The target is a SWIM-type domain-containing protein from Anaerolinea.

Target sequence: MTMNVRGFIGSEAAKRRERMLDAVKKDCFQIQSRQFYRGEGKTITLWEVWSSHTHRRYPRLYVVSRVEAQGRIAFGCTCPDFESNGQWFPCKHILFVQQGG

Starting binder: MSKKEEFKKAAKEFSKAAAERGVDPKKVRFMVLEDDEDEGEKLDWEGFVEFLADIFEDSDDDSFSGFGPGSPAFQQFLDDFLDLLEAALASA

Predicted structure:
Amino acid sequence: MTMNVRGFIGSEAAKRRERMLDAVKKDCFQIQSRQFYRGEGKTITLWEVWSSHTHRRYPRLYVVSRVEAQGRIAFGCTCPDFESNGQWFPCKHILFVQQGG
Amino acid sequence: MSKKEEFKKAAKEFSKAAAERGVDPKKVRFMVLEDDEDEGEKLDWEGFVEFLADIFEDSDDDSFSGFGPGSPAFQQFLDDFLDLLEAALASA
């Protein structure tokens, strides 16, 4: 396999998946709410996610969003990791809601 | 007024309502994935609104039956999103 940018991005994505799995194992995530907003062929989903994974004493509320339309998908999260790195990697909160959350 | 202009008007009204509640929607970020890409395009609020307007342009949706800027579903989304952003800010 040829070394390339995809291999680096895949490694960073795997690290965020491992953080998500660790948070799930430690029961650090709670979905407070999930709401859907639908039109013809379009869906927006909002989640409220409480997390005690980074701030054990003071849980933080993060808003995760997903837009699905016409084969296109957009994600958002209010957490610092996504604010800083979201153009390359989904954060652990996005990964959590995507697996079934 | 075109659908794009209607979306831009709704986005300005949202930004104004957000500012009145101490929420800065310009700090909200989105990532858009195209098929088969490992990385996405980072969007601020204004870019996200243009993304929505582009999706809407490909349909005959009107305000009531679809996801247009005047639709009940889109207006409910905006109201709820603002409430949630305010709650997230307060938790920090």
């Amino acid at each position: 396999m040829t070394m390339n940018v995809r291999g680096f991005i895949g490694s960073e994505a795997a690290k965020r998946r491992e953080r998500m799995l660790d948070a799930v194992k430690k029961d650090c995530f709670q979905i407070q709410s999930r709401q859907f907003y639908r039109g013809e062929g379009k869906t927006i989903t909002l989640w409220e996610v409480w997390s005690s994974h980074t701030h054990r004493r003071y849980p933080r509320l993060y808003v995760v969003s997903r837009v699905e339309a016409q084969g296109r998908i957009a994600f958002g999260c209010t957490c610092p990791d996504f604010e800083s790195n979201g153009q390359w990697f989904p954060c652990k909160h996005i990964l959590f809601v995507q697996q079934g959350g | 007024m075109s659908k794009k202009e209607e979306f831009k008007k709704a986005a300005k009204e949202f930004s104004k309502a957000a500012a009145e509640r101490g929420v800065d929607p310009k700090k909200v970020r989105f990532m858009v994935l195209e098929d088969d890409e490992d990385e996405g395009e980072k969007l601020d609020w204004e870019g996200f609104v243009e993304f929505l307007a582009d999706i809407f342009e490909d349909s005959d949706d009107d305000s009531f039956s679809g996801f247009g800027p005047g639709s009940p579903a889109f207006q409910q989304f905006l109201d709820d999103f603002l409430d949630l952003l305010e709650a997230a800010l307060a938790s920090a």

Every structure and binding outcome here comes from prediction, not measurement.

## Design 1

Is E39M+F81M+L85E predicted to be deleterious to binding of the target?

Yes, severely, and no reliable complex emerges. Originally, binder E39 rests against target I9 and W88, F81 covers target L46 and V63, and L85 grazes target V63 and T78. Losing a ring and adding a charge beside this hydrophobic patch may unseat helix 3. The starting binder remains the template, the best design so far.

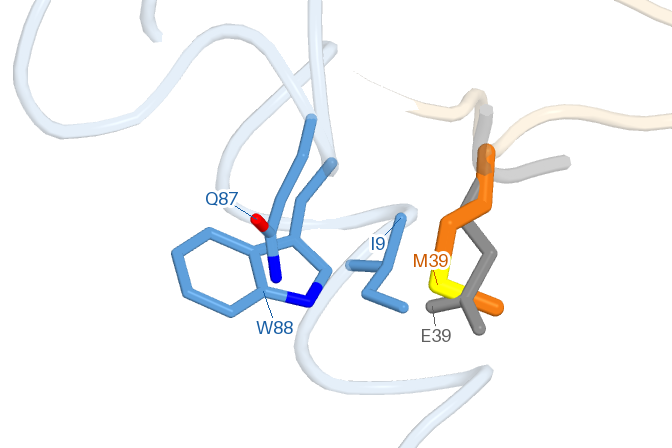
E39M beside target I9, Q87 and W88, with the old side chain gray, the new one orange and target residues blue. These views use one predicted model apiece and draw its polar contacts as dashes; the text goes by what most predictions agree on, which may be fewer bonds.

## Design 2

How does predicted affinity change with L33V+D54E+L84A?

It rises. On binder strand 1, V33 keeps the backbone hydrogen bond to target I73 and the contact with target F75. On helix 2, the longer E54 forms a salt bridge to target R72, where aspartate has no stable partner. On helix 3, A84 gives up target L46 but still meets E48 and V63. The salt bridge plausibly helps, though its effect is not isolated. This design becomes the template.

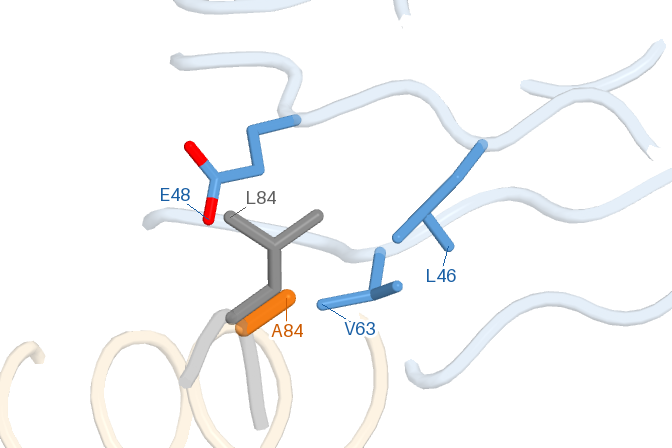
L84A beside target L46, E48 and V63.

## Design 3

Any predicted binding penalty from V32I+L52S+S91E?

Yes, a heavy one, and the binder cannot be placed with confidence. In the template, V32 skims target residues 72–74, L52 leans on target V67, and S91 nestles against target W50 and L61, hydrogen-bonding to the latter's backbone. Serine probably weakens the hydrophobic contact at 52, while glutamate may be too large or too charged at 91.

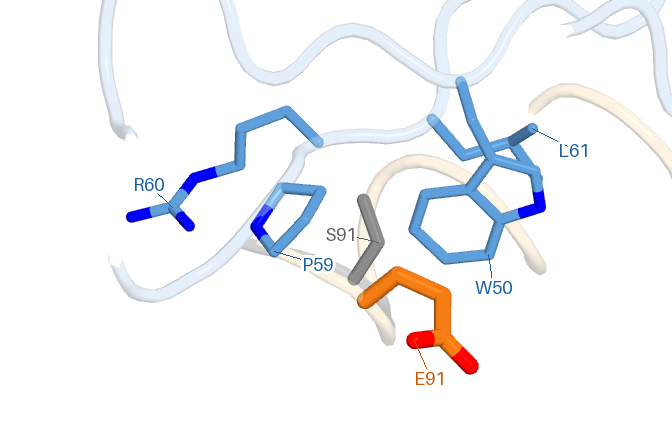
S91E, overlaid on the template's pose, near target W50, R60 and L61.

## Design 4

Hypothetically, would K27H+F74L make this binder worse at binding the target or better?

Worse, by prediction. Binder loop residue 27 only brushes target E83, before and after. The clearer loss is on helix 3, where F74 reaches target I44 and leucine makes no lasting contact, suggesting that the ring's length matters.

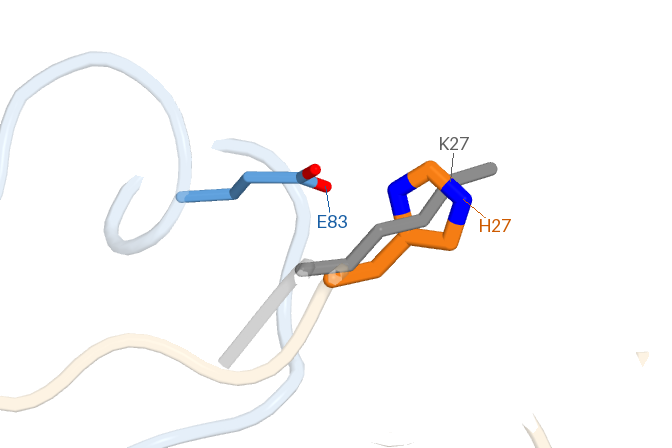
K27H beside target E83.

## Design 5

Is E41D+S65V expected to be deleterious to binding?

No, it is roughly neutral. Binder D41, on strand 2, just reaches target Q87, whereas E41 has no regular partner. Binder loop residue 65 goes from grazing target G39 and E40 to a backbone hydrogen bond with E40. That bond brings no evident net gain, and neither mutation is carried forward.

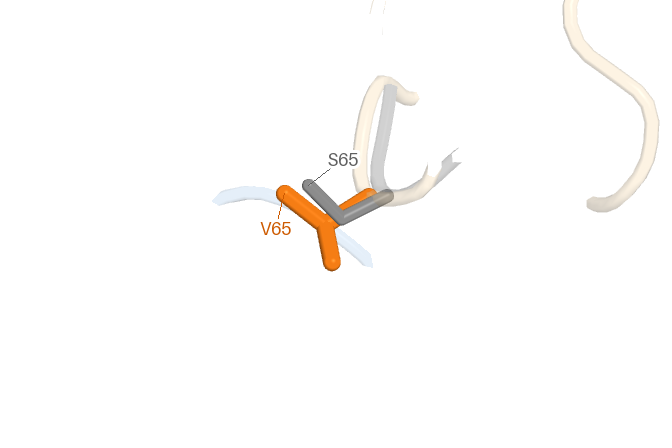
S65V, with no target residue near enough to draw.

## Design 6

What happens to predicted affinity with F56E+G66R?

It falls sharply. On binder helix 2, F56 lies against target K42 and I44, while glutamate hardly reaches that lysine. Binder R66 turns a glancing loop contact with target E40 into a salt bridge, but this apparently cannot repay the lost aromatic packing. Giving up glycine's flexibility may also cost something.

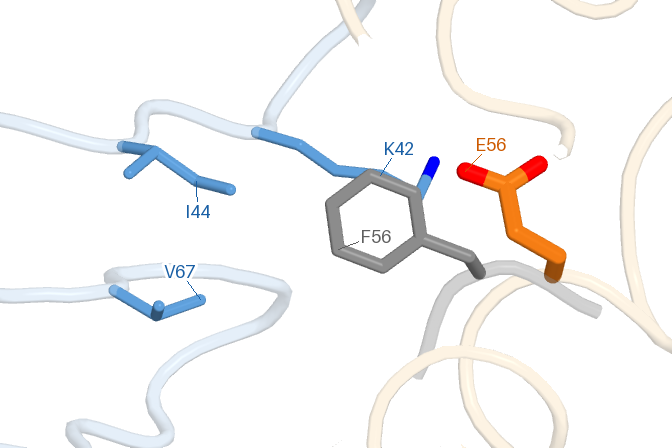
F56E beside target K42, I44 and V67.

## Design 7

Any modelled binding penalty from M31W+A84L?

Yes, a large one. On binder strand 1, W31 keeps methionine's backbone bond to target F75 and its contacts with F82, F89 and P90, adding G86 and Q87. Binder L84 regains target L46. However, binder V33 loses target F75, and binder L85 loses target V63. The bulkier side chains may gain their contacts by pushing neighbors away.

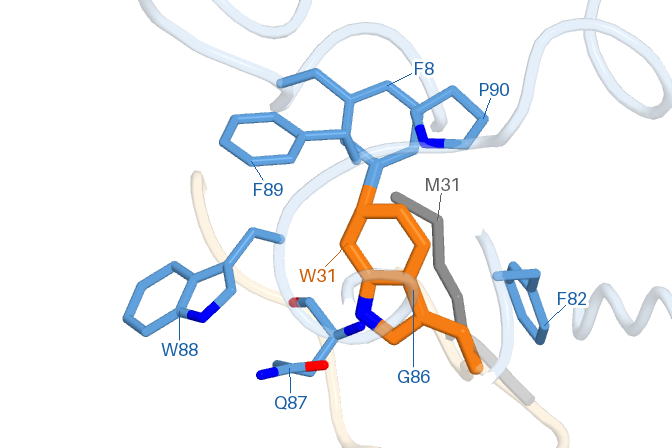
M31W among target F82, G86, Q87, W88, F89 and P90.

## Design 8

Would M31L+I55A make predicted binding worse or better?

Better. Binder L31 preserves methionine's contacts and adds target W88, so a branched aliphatic side chain seems to suit this aromatic pocket. On helix 2, A55 loses isoleucine's contact with target A69 but keeps the backbone hydrogen bond to Q70. Nearby, binder F56 gains target V67 and A69, and binder D58 bonds to target Q70, perhaps because alanine makes room. Either mutation could be responsible, and both enter the template.

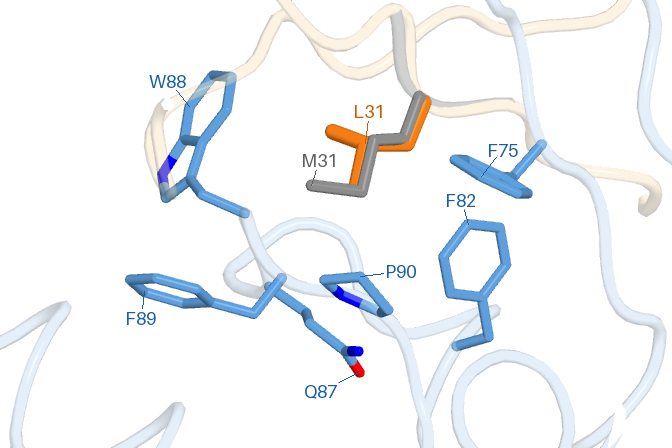
M31L among target F75, F82, W88, F89 and P90.

## Design 9

Is K42D+F67T deleterious to predicted binding?

Yes, strongly. The binder's K42, on strand 2, donates hydrogen bonds to the backbone of target F82, S84 and Q87. An aspartate side chain cannot, and merely rests against Q87. In a binder loop, F67 spreads across target residues 37–40, K42 and I44, whereas the small threonine retains only I44. Both losses probably matter.

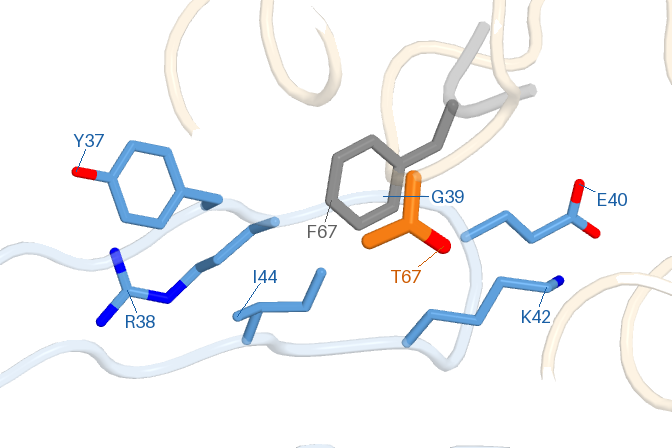
F67T beside target Y37, R38, G39, E40, K42 and I44.

## Design 10

How does predicted affinity respond to L31Y+S91V?

It falls. Binder Y31 keeps the backbone bond to target F75 and the contact with F82, but loses W88, F89 and P90, suggesting a poor fit for the larger, more polar side chain. Binder V91 still meets target W50 and L61 and adds R60, yet lacks serine's hydroxyl for bonding to the L61 backbone.

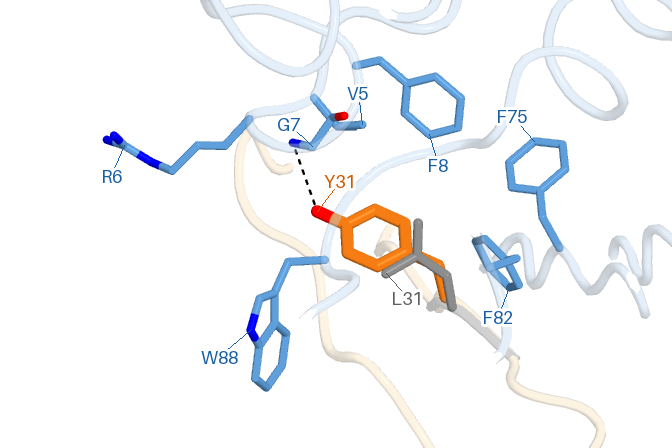
L31Y near target F8, F75, F82 and W88.

## Design 11

Any computed binding penalty from K27R+F51L+Q76R?

Yes, a steep one. Binder R27 turns a faint contact with target E83 into a salt bridge, although binder R29 loses target F82 and E83. Binder R76 lies on target Y37, as glutamine does. On helix 2, F51 spans target V67, R72 and A74, but leucine reaches only R72. The lost packing likely outweighs the new charge pair.

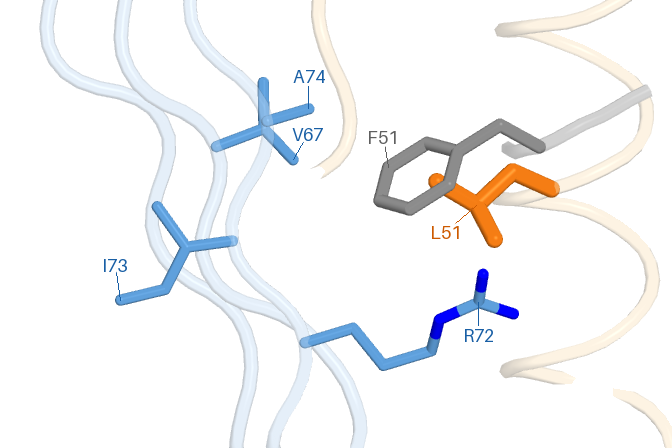
F51L beside target V67, R72, I73 and A74.

## Design 12

Hypothetically, would E57H+A87F+S91Q make binding worse or better?

Much worse, in the prediction. Binder loop residue 57 loses its slight contact with target Q70. On helix 3, F87 presses on target W50 and L61, where alanine only skims L61. Binder Q91 keeps the hydrogen bond to target L61 but trades W50 for R60. These contacts do not readily explain so large a drop, though crowding is possible.

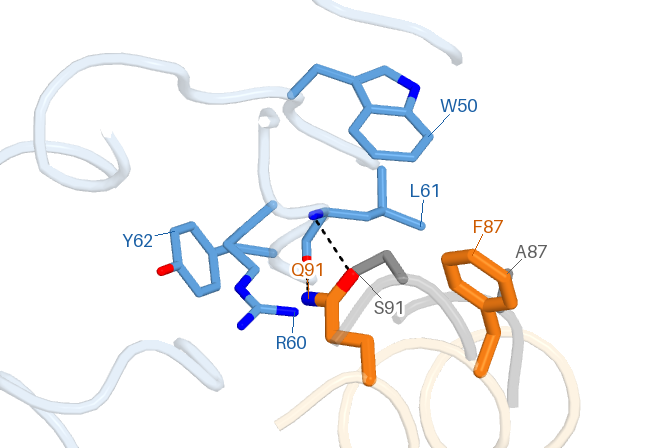
S91Q and A87F beside target W50, R60, L61 and Y62.

## Design 13

Is L31F+V33P+L52A predicted to harm binding?

Yes, badly, leaving no trustworthy bound structure. In the template, L31 and V33 pair with the backbone of target F75 and I73, and L52 touches target V67. Proline lacks an amide hydrogen and may break that strand pairing. Phenylalanine could also crowd the pocket around binder position 31, and alanine may fall short of target V67.

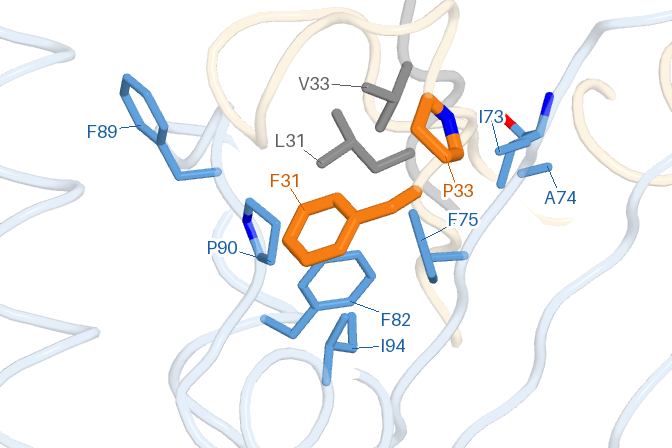
L31F and V33P, overlaid on the template's pose, near target I73, F75, F82 and P90.

## Design 14

What change in predicted affinity results from E41D+F48I?

It plunges, and the binder's placement becomes uncertain. Template E41 only grazes target W88, while F48, on helix 2, sits against target V67. Since E41D also appears in the neutral design 5, F48I is the likelier cause: the β-branched isoleucine may fill the ring's space poorly.

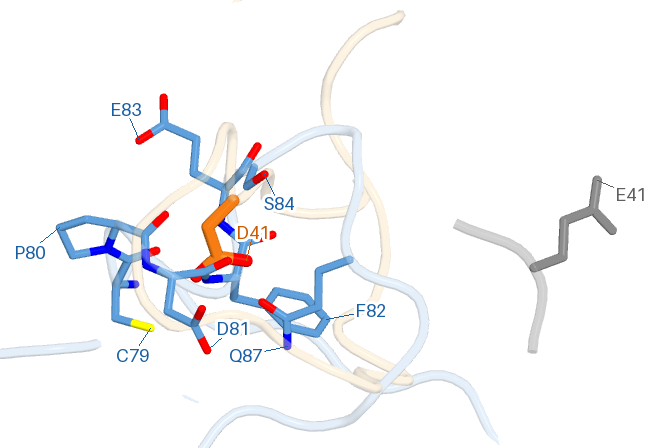
E41D, overlaid on the template's pose, near target D81, F82, E83 and Q87.

## Design 15

Any expected binding penalty from V33Y+K42L?

Yes, a major one. Binder Y33 keeps the backbone bond to target I73 and adds V5 and F75, but binder L31 loses target W88 and F89. Binder L42 touches target G86 and Q87 without making lysine's hydrogen bonds. Design 9 loses those bonds too, which suggests they matter.

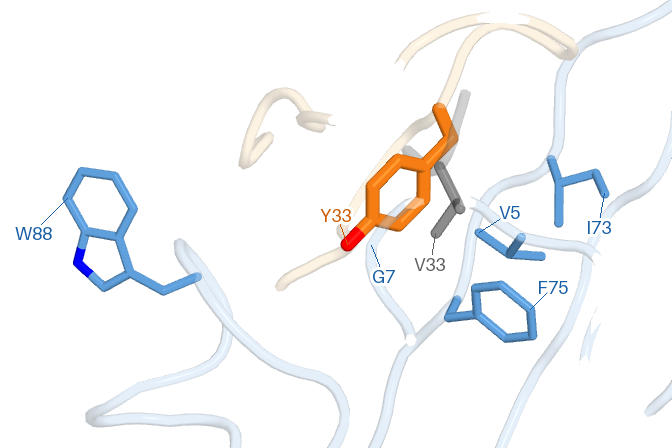
V33Y near target V5, I73, F75 and W88.

## Design 16

Would F30W+D58K+A88I make modelled binding worse or better?

Far worse, with no dependable complex to inspect. Template F30 lies on target F75 and G76, and A88 sits just off target L61, V63 and T78, so larger residues may not fit. Binder D58 forms a salt bridge with target K42 and a hydrogen bond with Q70. Lysine there would probably turn attraction into repulsion.

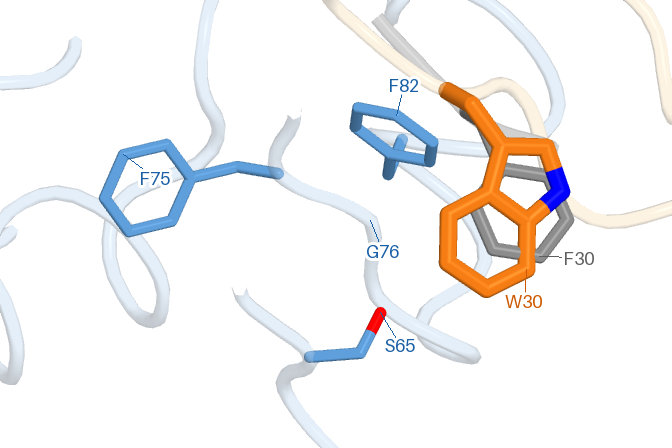
F30W near target S65, F75, G76 and F82.

## The final binder

The best is design 8, carrying L31 and its companions as M31L+L33V+D54E+I55A+L84A. It is predicted to bind far better than the starting binder, through a confidently modelled interface.

Final sequence: MSKKEEFKKAAKEFSKAAAERGVDPKKVRFLVVEDDEDEGEKLDWEGFVEFLAEAFEDSDDDSFSGFGPGSPAFQQFLDDFLDALEAALASA

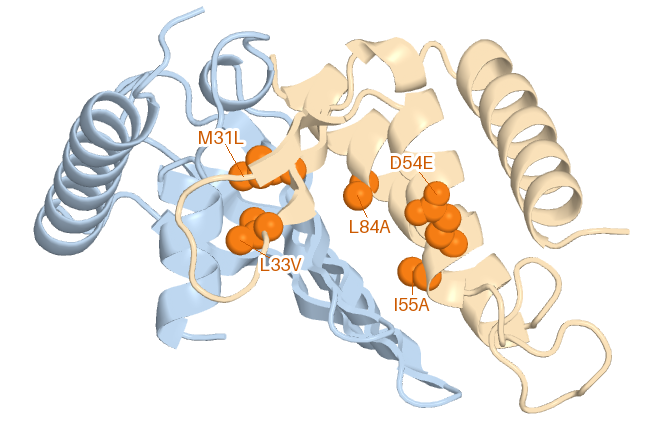
The final complex, with the target pale blue, the binder pale orange and mutated side chains as orange spheres.

Because mutations arrive in groups, preferences at single positions are inferences. The predictions favor a binder strand that pairs with target I73 and F75, with leucine at 31 in the pocket of target F82, W88, F89 and P90, and a compact valine at 33. They favor phenylalanines at binder positions 48, 51, 56, 67, 74 and 81, covering the target's sheet around Y37, I44, L46, V63 and V67, alongside small residues at binder positions 55, 84 and 91.

Among polar contacts, they favor binder E54 and D58 opposite target R72 and K42, and the binder's own K42 bonding to the target backbone around F82, S84 and Q87. They disfavor aromatics at binder position 31, proline or tyrosine at 33, extra bulk near the end of helix 3, and trading aromatic packing for a new salt bridge.